User: The target is a type II toxin-antitoxin system RelE/ParE family toxin from Christensenella.

Target sequence: MGYKVRLTESARKDLRGIGDYIYFDLKEPETSRDIVQGILDSAEALRETPARHEFIDNKVLAKMGVRKQYYKNYVVFYRIIETALEVQIFAILHMRVDAKAVLIKRLK

Starting antibody Fv, numbered sequentially along each chain: VH: QVQLVQSGAEVKKPGSSVKVSCKASGGSFRRFYISWVRQAPGQGLEWMGGIHPINGKTNYAQKFQGRVTITADESTSTAYMELSSLRSEDTAVYYCARGRSSYGLPVGMDIWGQGTMVTVSS VL: DIQMTQSPSTLSASVGDRVTITCRASQSVSFLLAWYQQKPGKAPKLLIYKADDLQSGVPSRFSGSGSGTEFTLTISSLQPDDFATYYCQQLYSYPFTFGGGTKVEIK

Computed backbone of the complex, before any changes:
């Protein structure tokens, strides 16, 4: 079963922020490349089995269908829109970020 | 508005070296990947190598490894390419080009220098 | 090294024709593929980056498509200014190799 993977505008901004921080603030252009590429490859793999990954620990967000997938120190947050056969990635955050408020705001 | 201006044409003897400069005017290139690409007469484009000026990290095509040295001087916004042990086959136009960045990745060379003709003949 | 194979090497066309140029990578380059136009005696000019994003100032008759190993550059209605040589380049892994070029000539 094949799903379409789509990043929301907010998720695109998250990814740009991650890449730009590593590139410009940390001065690690090759690491920035590897991280951004790895996150995108991890997200694309959700096309095949998006429902296999765990729901988020938060009960309210889990009831809203929020799932997560890790890539290194980053978490890809998504939901499955079954009527469109779409995986909607709506947040990509560092694992040390307190994600709850960010995720709730984006799902309103 | 940003331009890459290269040093002038050179005529060299086999076995010598050439150093081509590439100066960014109208802006800084510290935040961009700089590539060097050559084109022999009547031939296609050949990527030689490049540099991330932000930390000086270089990458070279294996064909040129050991003969090419790419450097950058942030204070003058100038990159350099030096090719040693020149042969007649190194006769080409040498371009520098700036990488357009997306998500911290170079995704295409959006600004090119005018090119520097290097002729290697005895 | 990732080999980039362009086809055709030469293409004859008339003003107004739809022109399609293809570029094949020896392994996946994801979307990290650029297209350039070059006229004799001039530096290359970026047309398309990230496979299908149009560079600023490039006419909308140019478009790109593809991902992975197969890519196309399309000129929807060829103009006199479009007679040139076109190159693809992958920016997925070093060395950032170019295709062999496609010369578009007047028929």
């Amino acid at each position: 079963m094949g799903y379409k993977v789509r990043l929301t505008e907010s998720a695109r901004k998250d990814l740009r922020g991650i890449g730009d921080y590593i590139y410009f603030d940390l001065k690690e252009p090759e690491t920035s490349r590897d991280i951004v590429q790895g996150i995108l490859d991890s997200a694309e793999a959700l096309r095949e089995t998006p429902a296999r990954h765990e729901f988020i620990d938060n009960k309210v967000l889990a009831k809203m269908g929020v799932r997560k997938q890790y890539y290194k120190n980053y978490v890809v947050f998504y939901r499955i829109i079954e009527t469109a056969l779409e995986v909607q990635i709506f947040a990509i955050l560092h694992m040390r970020v307190d994600a709850k408020a960010v995720l709730i705001k984006r799902l309103k | 508005q940003v331009q890459l201006v290269q040093s002038g044409a050179e005529v060299k003897k086999p076995g010598s070296s050439v150093k081509v400069s590439c100066k960014a005017s109208g802006g800084s290139f510290r935040r961009f990947y700089i590539s060097w690409v050559r084109q022999a007469p009547g031939q296609g484009l050949e990527w030689m190598g490049g540099i991330h000026p932000i930390n000086g990290k270089t990458n070279y095509a294996q064909k040129f490894q050991g003969r090419v040295t790419i450097t950058a001087d942030e204070s003058t916004s100038t990159a350099y390419m030096e090719l040693s042990s020149l042969r007649s086959e190194d006769t080409a136009v040498y371009y520098c080009a700036r990488g357009r960045s997306s998500y911290g990745l170079p995704v295409g060379m959006d600004i090119w220098g005018q090119g520097t003709m290097v002729t290697v003949s005895s | 090294d990732i080999q980039m194979t362009q086809s055709p090497s030469t293409l004859s066309a008339s003003v107004g024709d739809r022109v399609t140029i293809t570029c094949r990578a020896s392994q996946s380059v994801s979307f990290l593929l650029a297209w350039y136009q070059q006229k004799p005696g001039k530096a290359p000019k970026l047309l398309i980056y990230k496979a299908d994003d149009l560079q600023s100032g490039v006419p909308s008759r140019f478009s790109g498509s593809g991902s992975g190993t197969e890519f196309t550059l399309t000129i929807s209605s060829l103009q006199p200014d479009d007679f040139a040589t076109y190159y693809c380049q992958q920016l997925y892994s070093y060395p950032f190799t170019f295709g062999g070029g496609t010369k578009v000539e007047i028929k």

Advisor: All structures and outcomes here come from computational predictions assessed at the binding interface, not from measurements.

User: What happens with heavy I54->Y/L105->I?

Advisor: Heavy I54 rests against target Y23, F24, K27 and P29, and heavy L105 against target R33 and V36. The candidate ranks lower than the start and has no reliable pose. Either site may be sensitive to side-chain shape.

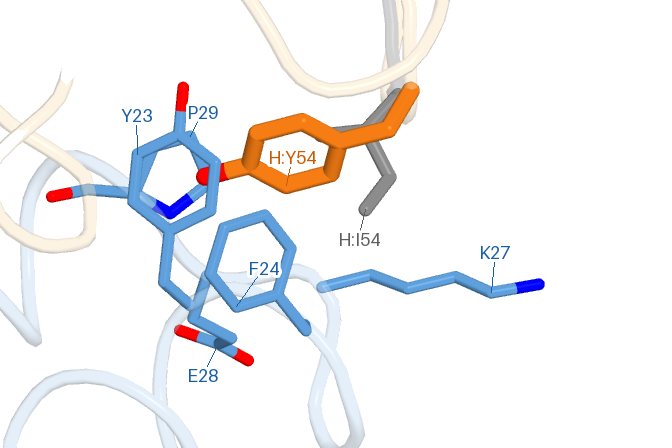
Heavy I54->Y is overlaid on the earlier pose near target Y23, F24, K27 and P29, with the old side chain gray, the new one orange and target residues blue. These views use one predicted model apiece and draw its polar contacts as dashes; the discussion ignores those that don't recur across predictions.

User: And heavy G104->S/L105->A?

Advisor: Heavy G104 grazes target D20, Y23 and S32, while heavy L105 lies on target R33 and V36. This is a predicted loss, with uncertain placement. Serine may crowd the target helix, or alanine may give up useful hydrophobic contact.

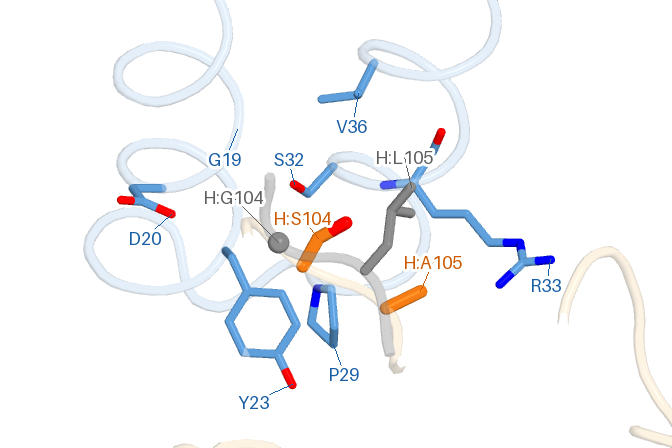
Heavy G104->S/L105->A is overlaid on the earlier pose near target D20, Y23, S32, R33 and V36.

User: What about heavy I54->P alone?

Advisor: This replaces the isoleucine covering target Y23, F24, K27 and P29. It ranks lower, and its contacts cannot be assigned. Proline restricts the backbone and offers less nonpolar surface, so it probably fits this patch less well.

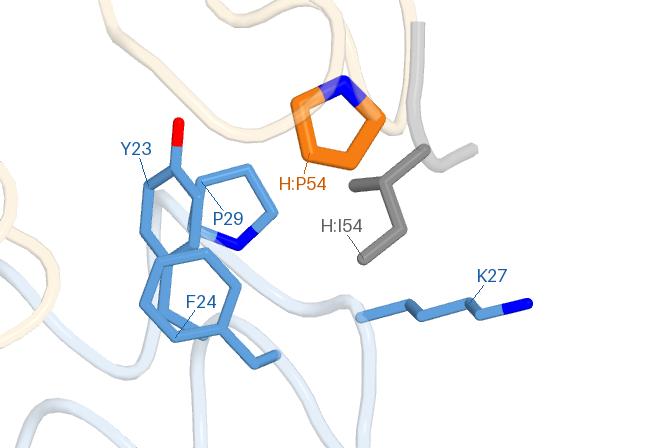
Heavy I54->P appears beside target Y23, F24, K27 and P29.

User: How does light Y92->D fare?

Advisor: Light Y92 leans on target Q37 and makes a backbone hydrogen bond with target R33. The result is a predicted loss without a dependable pose. Aspartate removes the ring and may bring negative charge too near target D41.

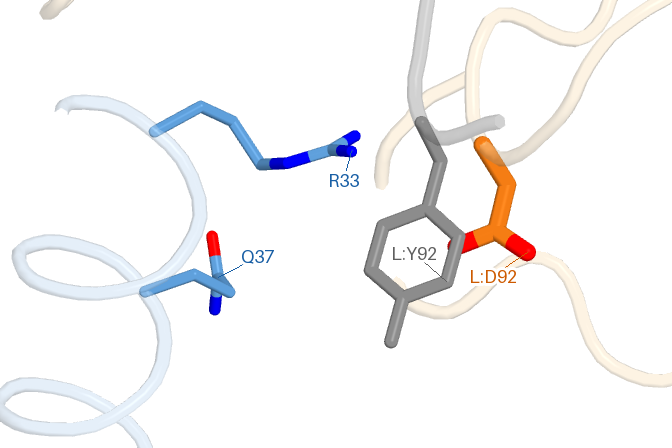
Light Y92->D appears with target R33 and Q37.

User: What of heavy Y103->H/light Y94->T?

Advisor: Heavy Y103 sits against target L15 and R16, and light Y94 touches and hydrogen-bonds to target E30. The pair ranks lower, leaving the pose unsettled. The shorter side chains may not reach those partners, though their effects cannot be separated.

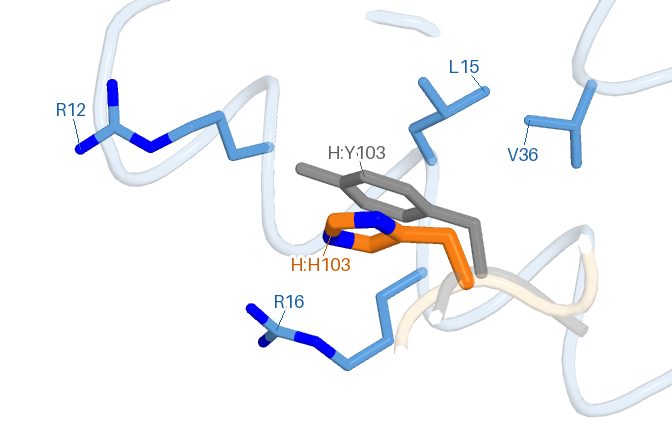
Heavy Y103->H is shown with target R12, L15, R16 and V36.

User: And heavy Y103->Q/light L32->F?

Advisor: Heavy Y103 contacts target L15 and R16, whereas light L32 only brushes target Q37. A predicted loss follows, with no trustworthy placement. Removing the tyrosine ring could cost packing, or phenylalanine could be too bulky.

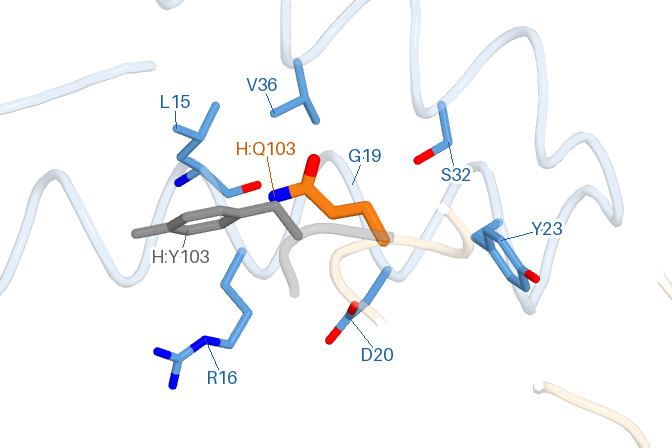
Heavy Y103->Q is overlaid on the earlier pose near target L15, R16, D20 and V36.

User: What does heavy S101->T/P106->L do?

Advisor: Both lie in CDR-H3, where heavy S101 has no consistent target contact and heavy P106 skims target R33. The candidate ranks higher and becomes the running best. Neither new residue steadily touches the target, so the contacts do not explain the gain.

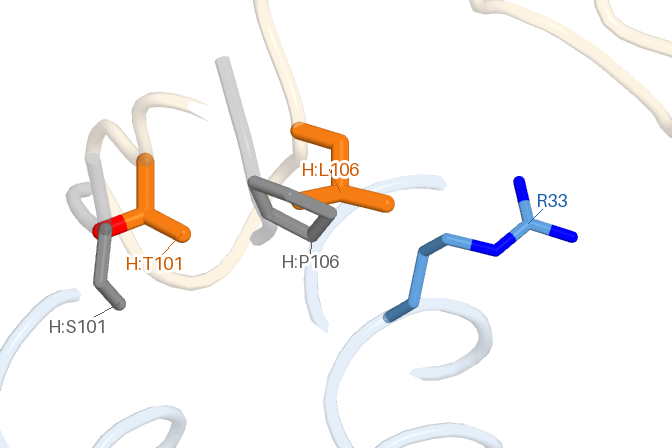
Heavy S101->T/P106->L is shown with target R33.

User: On that background, what about heavy F32->M?

Advisor: Heavy F32, in CDR-H1, has only glancing contact with target Y23. Methionine ranks lower and yields no reliable pose. The ring may support the antibody's own loops in a way a flexible side chain cannot.

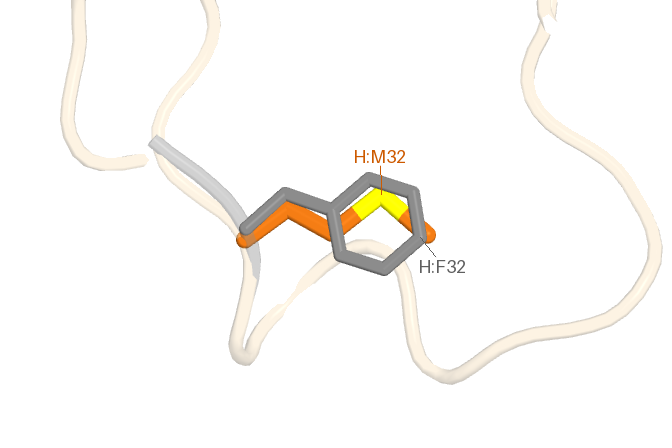
Heavy F32->M is shown with no target residue near enough to draw.

User: How about heavy Y103->S/light L32->F?

Advisor: In the running best, heavy Y103 lies against target R12 and L15 and hydrogen-bonds to that arginine. Light L32 grazes target Q37. This is a predicted loss, with the pose in doubt. All three replacements of heavy Y103 accompany losses, suggesting that tyrosine matters, but each comes with another mutation.

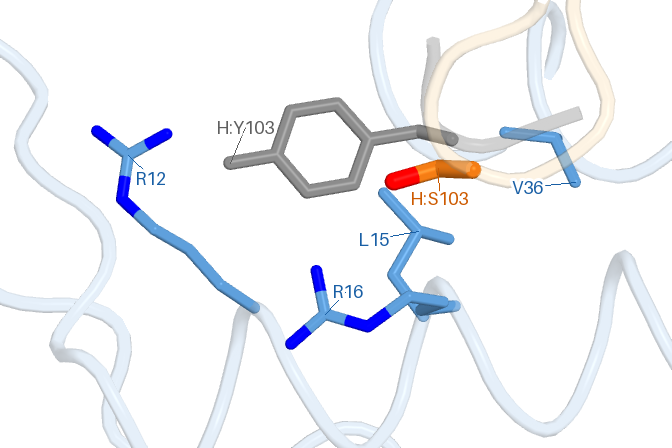
Heavy Y103->S appears with target R12, L15, R16 and V36.

User: What happens with heavy H52->K/T101->S?

Advisor: Heavy H52 hydrogen-bonds to target Y23 and E30 and touches target P29, while heavy T101 has no steady target partner. The candidate ranks far lower and cannot be placed confidently. Lysine may fail to reproduce histidine's compact hydrogen-bonding geometry, although the return to serine could contribute.

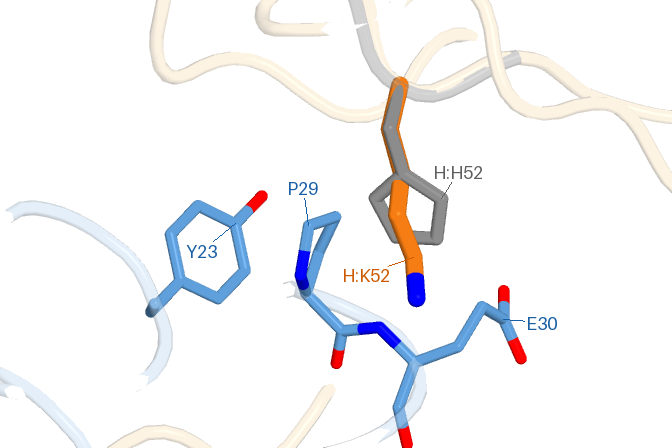
Heavy H52->K is overlaid on the earlier pose near target Y23, P29 and E30.

User: And heavy S102->D?

Advisor: Heavy S102, in CDR-H3, makes no persistent target contact. The mutation brings a large predicted gain and joins the running best. Heavy D102 forms a salt bridge with target R16, and this pairing of opposite charges is the likely reason. Nearby packing also shifts: heavy H52 and T101 now rest on target Y23, heavy I54 leaves it, and light L32 settles against target Q37.

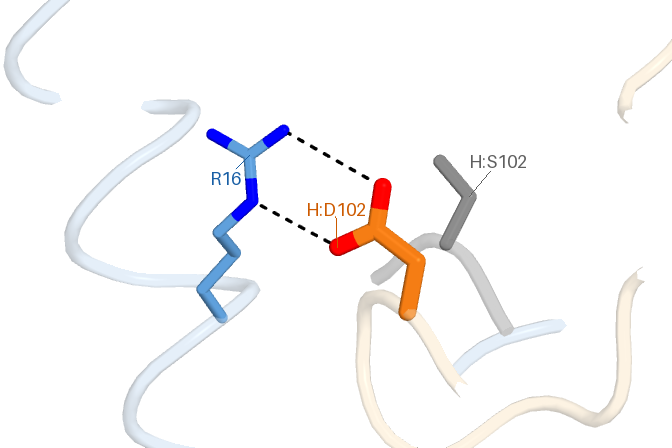
Heavy S102->D is shown with target R16.

User: What does light Y92->K do?

Advisor: Light Y92 now lies against target Q37, hydrogen-bonds to target D41, and makes backbone hydrogen bonds with target R33 and Q37. Lysine ranks lower than the running best. It forms a salt bridge with target D41, and light K50 no longer sits near the like charge of target R16, but both contacts with target Q37 disappear. The added charge pair apparently does not repay what tyrosine provides.

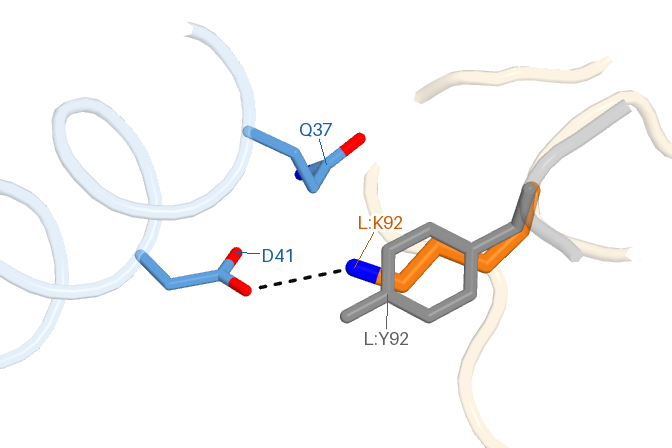
Light Y92->K appears with target Q37 and D41.

User: What about heavy S28->N/light Y92->K?

Advisor: Heavy S28 has no regular target contact, and light Y92 engages target R33, Q37 and D41. Together the mutations give a predicted loss. Heavy N28 finds no steady partner. Light K92 bridges to target D41 and keeps both backbone bonds, yet lacks the packing against target Q37, which may be the cost it shares with the previous candidate.

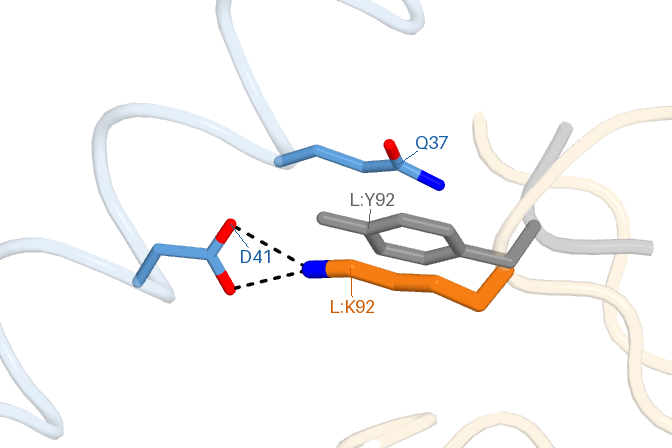
Light Y92->K is drawn beside target Q37 and D41.

User: And heavy T101->I/light Y92->K?

Advisor: Heavy T101 rests on target Y23, and light Y92 again starts with target R33, Q37 and D41. This candidate ranks higher, so both mutations carry forward.

Heavy I101 covers target Y23 and F24. Light K92 makes the salt bridge with target D41 while keeping both backbone bonds and the packing against target Q37. Heavy I54 regains target Y23, and heavy Y103 adds a backbone hydrogen bond with target D20. Against that, heavy H52 loses its hydrogen bond to target E30, and heavy D102 nears the like charge of target D20.

Since light Y92->K alone ranks lower, the isoleucine makes the difference, probably because its larger nonpolar surface suits the two aromatic rings. Whether the lysine helps alongside it is unknown.

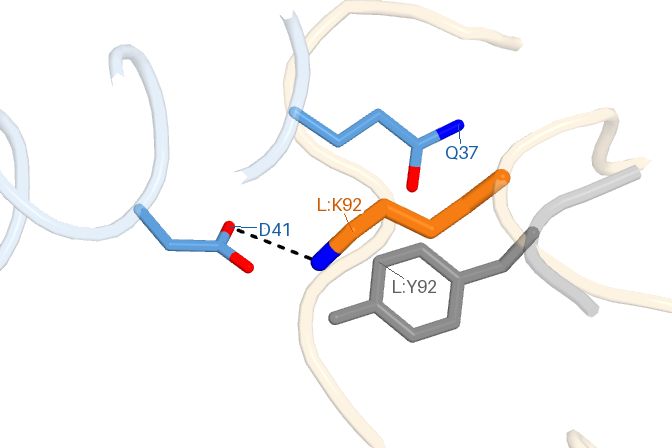
Light Y92->K is shown near target Q37 and D41.

User: How does heavy G104->Q/light Y94->G fare?

Advisor: Heavy G104 now makes backbone hydrogen bonds with target D20 and S32. Light Y94 lies against target E30 and R33 and hydrogen-bonds to that glutamate. The predicted loss is large, and no dependable pose emerges. There may be little room for a side chain at heavy 104, consistent with the earlier serine, while glycine at light 94 removes the ring and its hydroxyl. Either could be responsible.

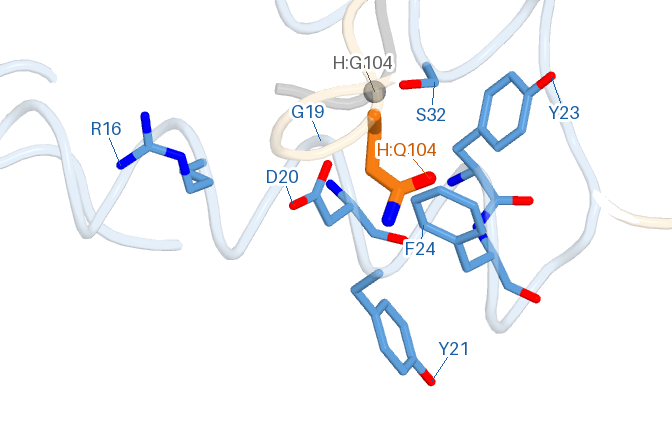
Heavy G104->Q is overlaid on the earlier pose near target G19, D20, Y23 and S32.

User: Which design is best overall?

Advisor: The one carrying heavy S101->I/S102->D/P106->L and light Y92->K. It ranks far higher than the start, and its interface is predicted with confidence.

Its sequence: VH: QVQLVQSGAEVKKPGSSVKVSCKASGGSFRRFYISWVRQAPGQGLEWMGGIHPINGKTNYAQKFQGRVTITADESTSTAYMELSSLRSEDTAVYYCARGRIDYGLLVGMDIWGQGTMVTVSS VL: DIQMTQSPSTLSASVGDRVTITCRASQSVSFLLAWYQQKPGKAPKLLIYKADDLQSGVPSRFSGSGSGTEFTLTISSLQPDDFATYYCQQLKSYPFTFGGGTKVEIK

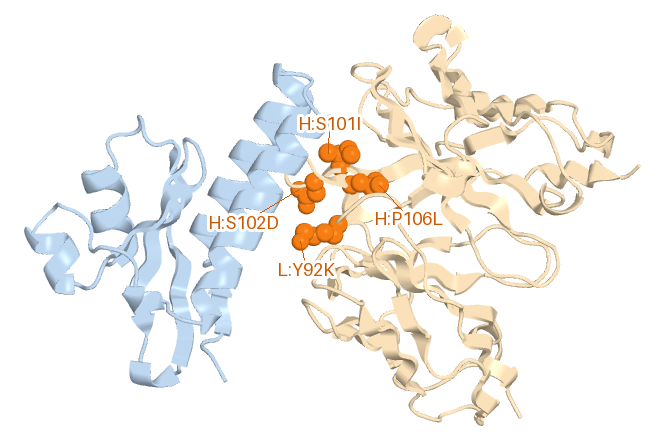
The whole final complex shows the target in pale blue, the antibody in pale orange and side chains that differ from the start as orange spheres.

User: What does this target want from a binder?

Advisor: The predictions most clearly favor an acidic side chain at heavy 102, facing target R16. They also favor isoleucines at heavy 54 and 101 over target Y23 and F24.

Around these, they favor keeping heavy H52 for hydrogen bonding to target Y23, heavy Y103 along target R12, L15 and R16, and tiny heavy G104 beside target D20 and S32. Heavy L105 supplies nonpolar contact with target R33 and V36, and light Y94 hydrogen-bonds to target E30. These preferences are less certain because they rest on paired mutations. At light 92, the preferred residues keep packing against target Q37: tyrosine, or lysine when heavy I101 accompanies it.

The predictions disfavor proline at heavy 54, aspartate at light 92 and methionine at heavy 32. They also caution against trading established packing for a salt bridge.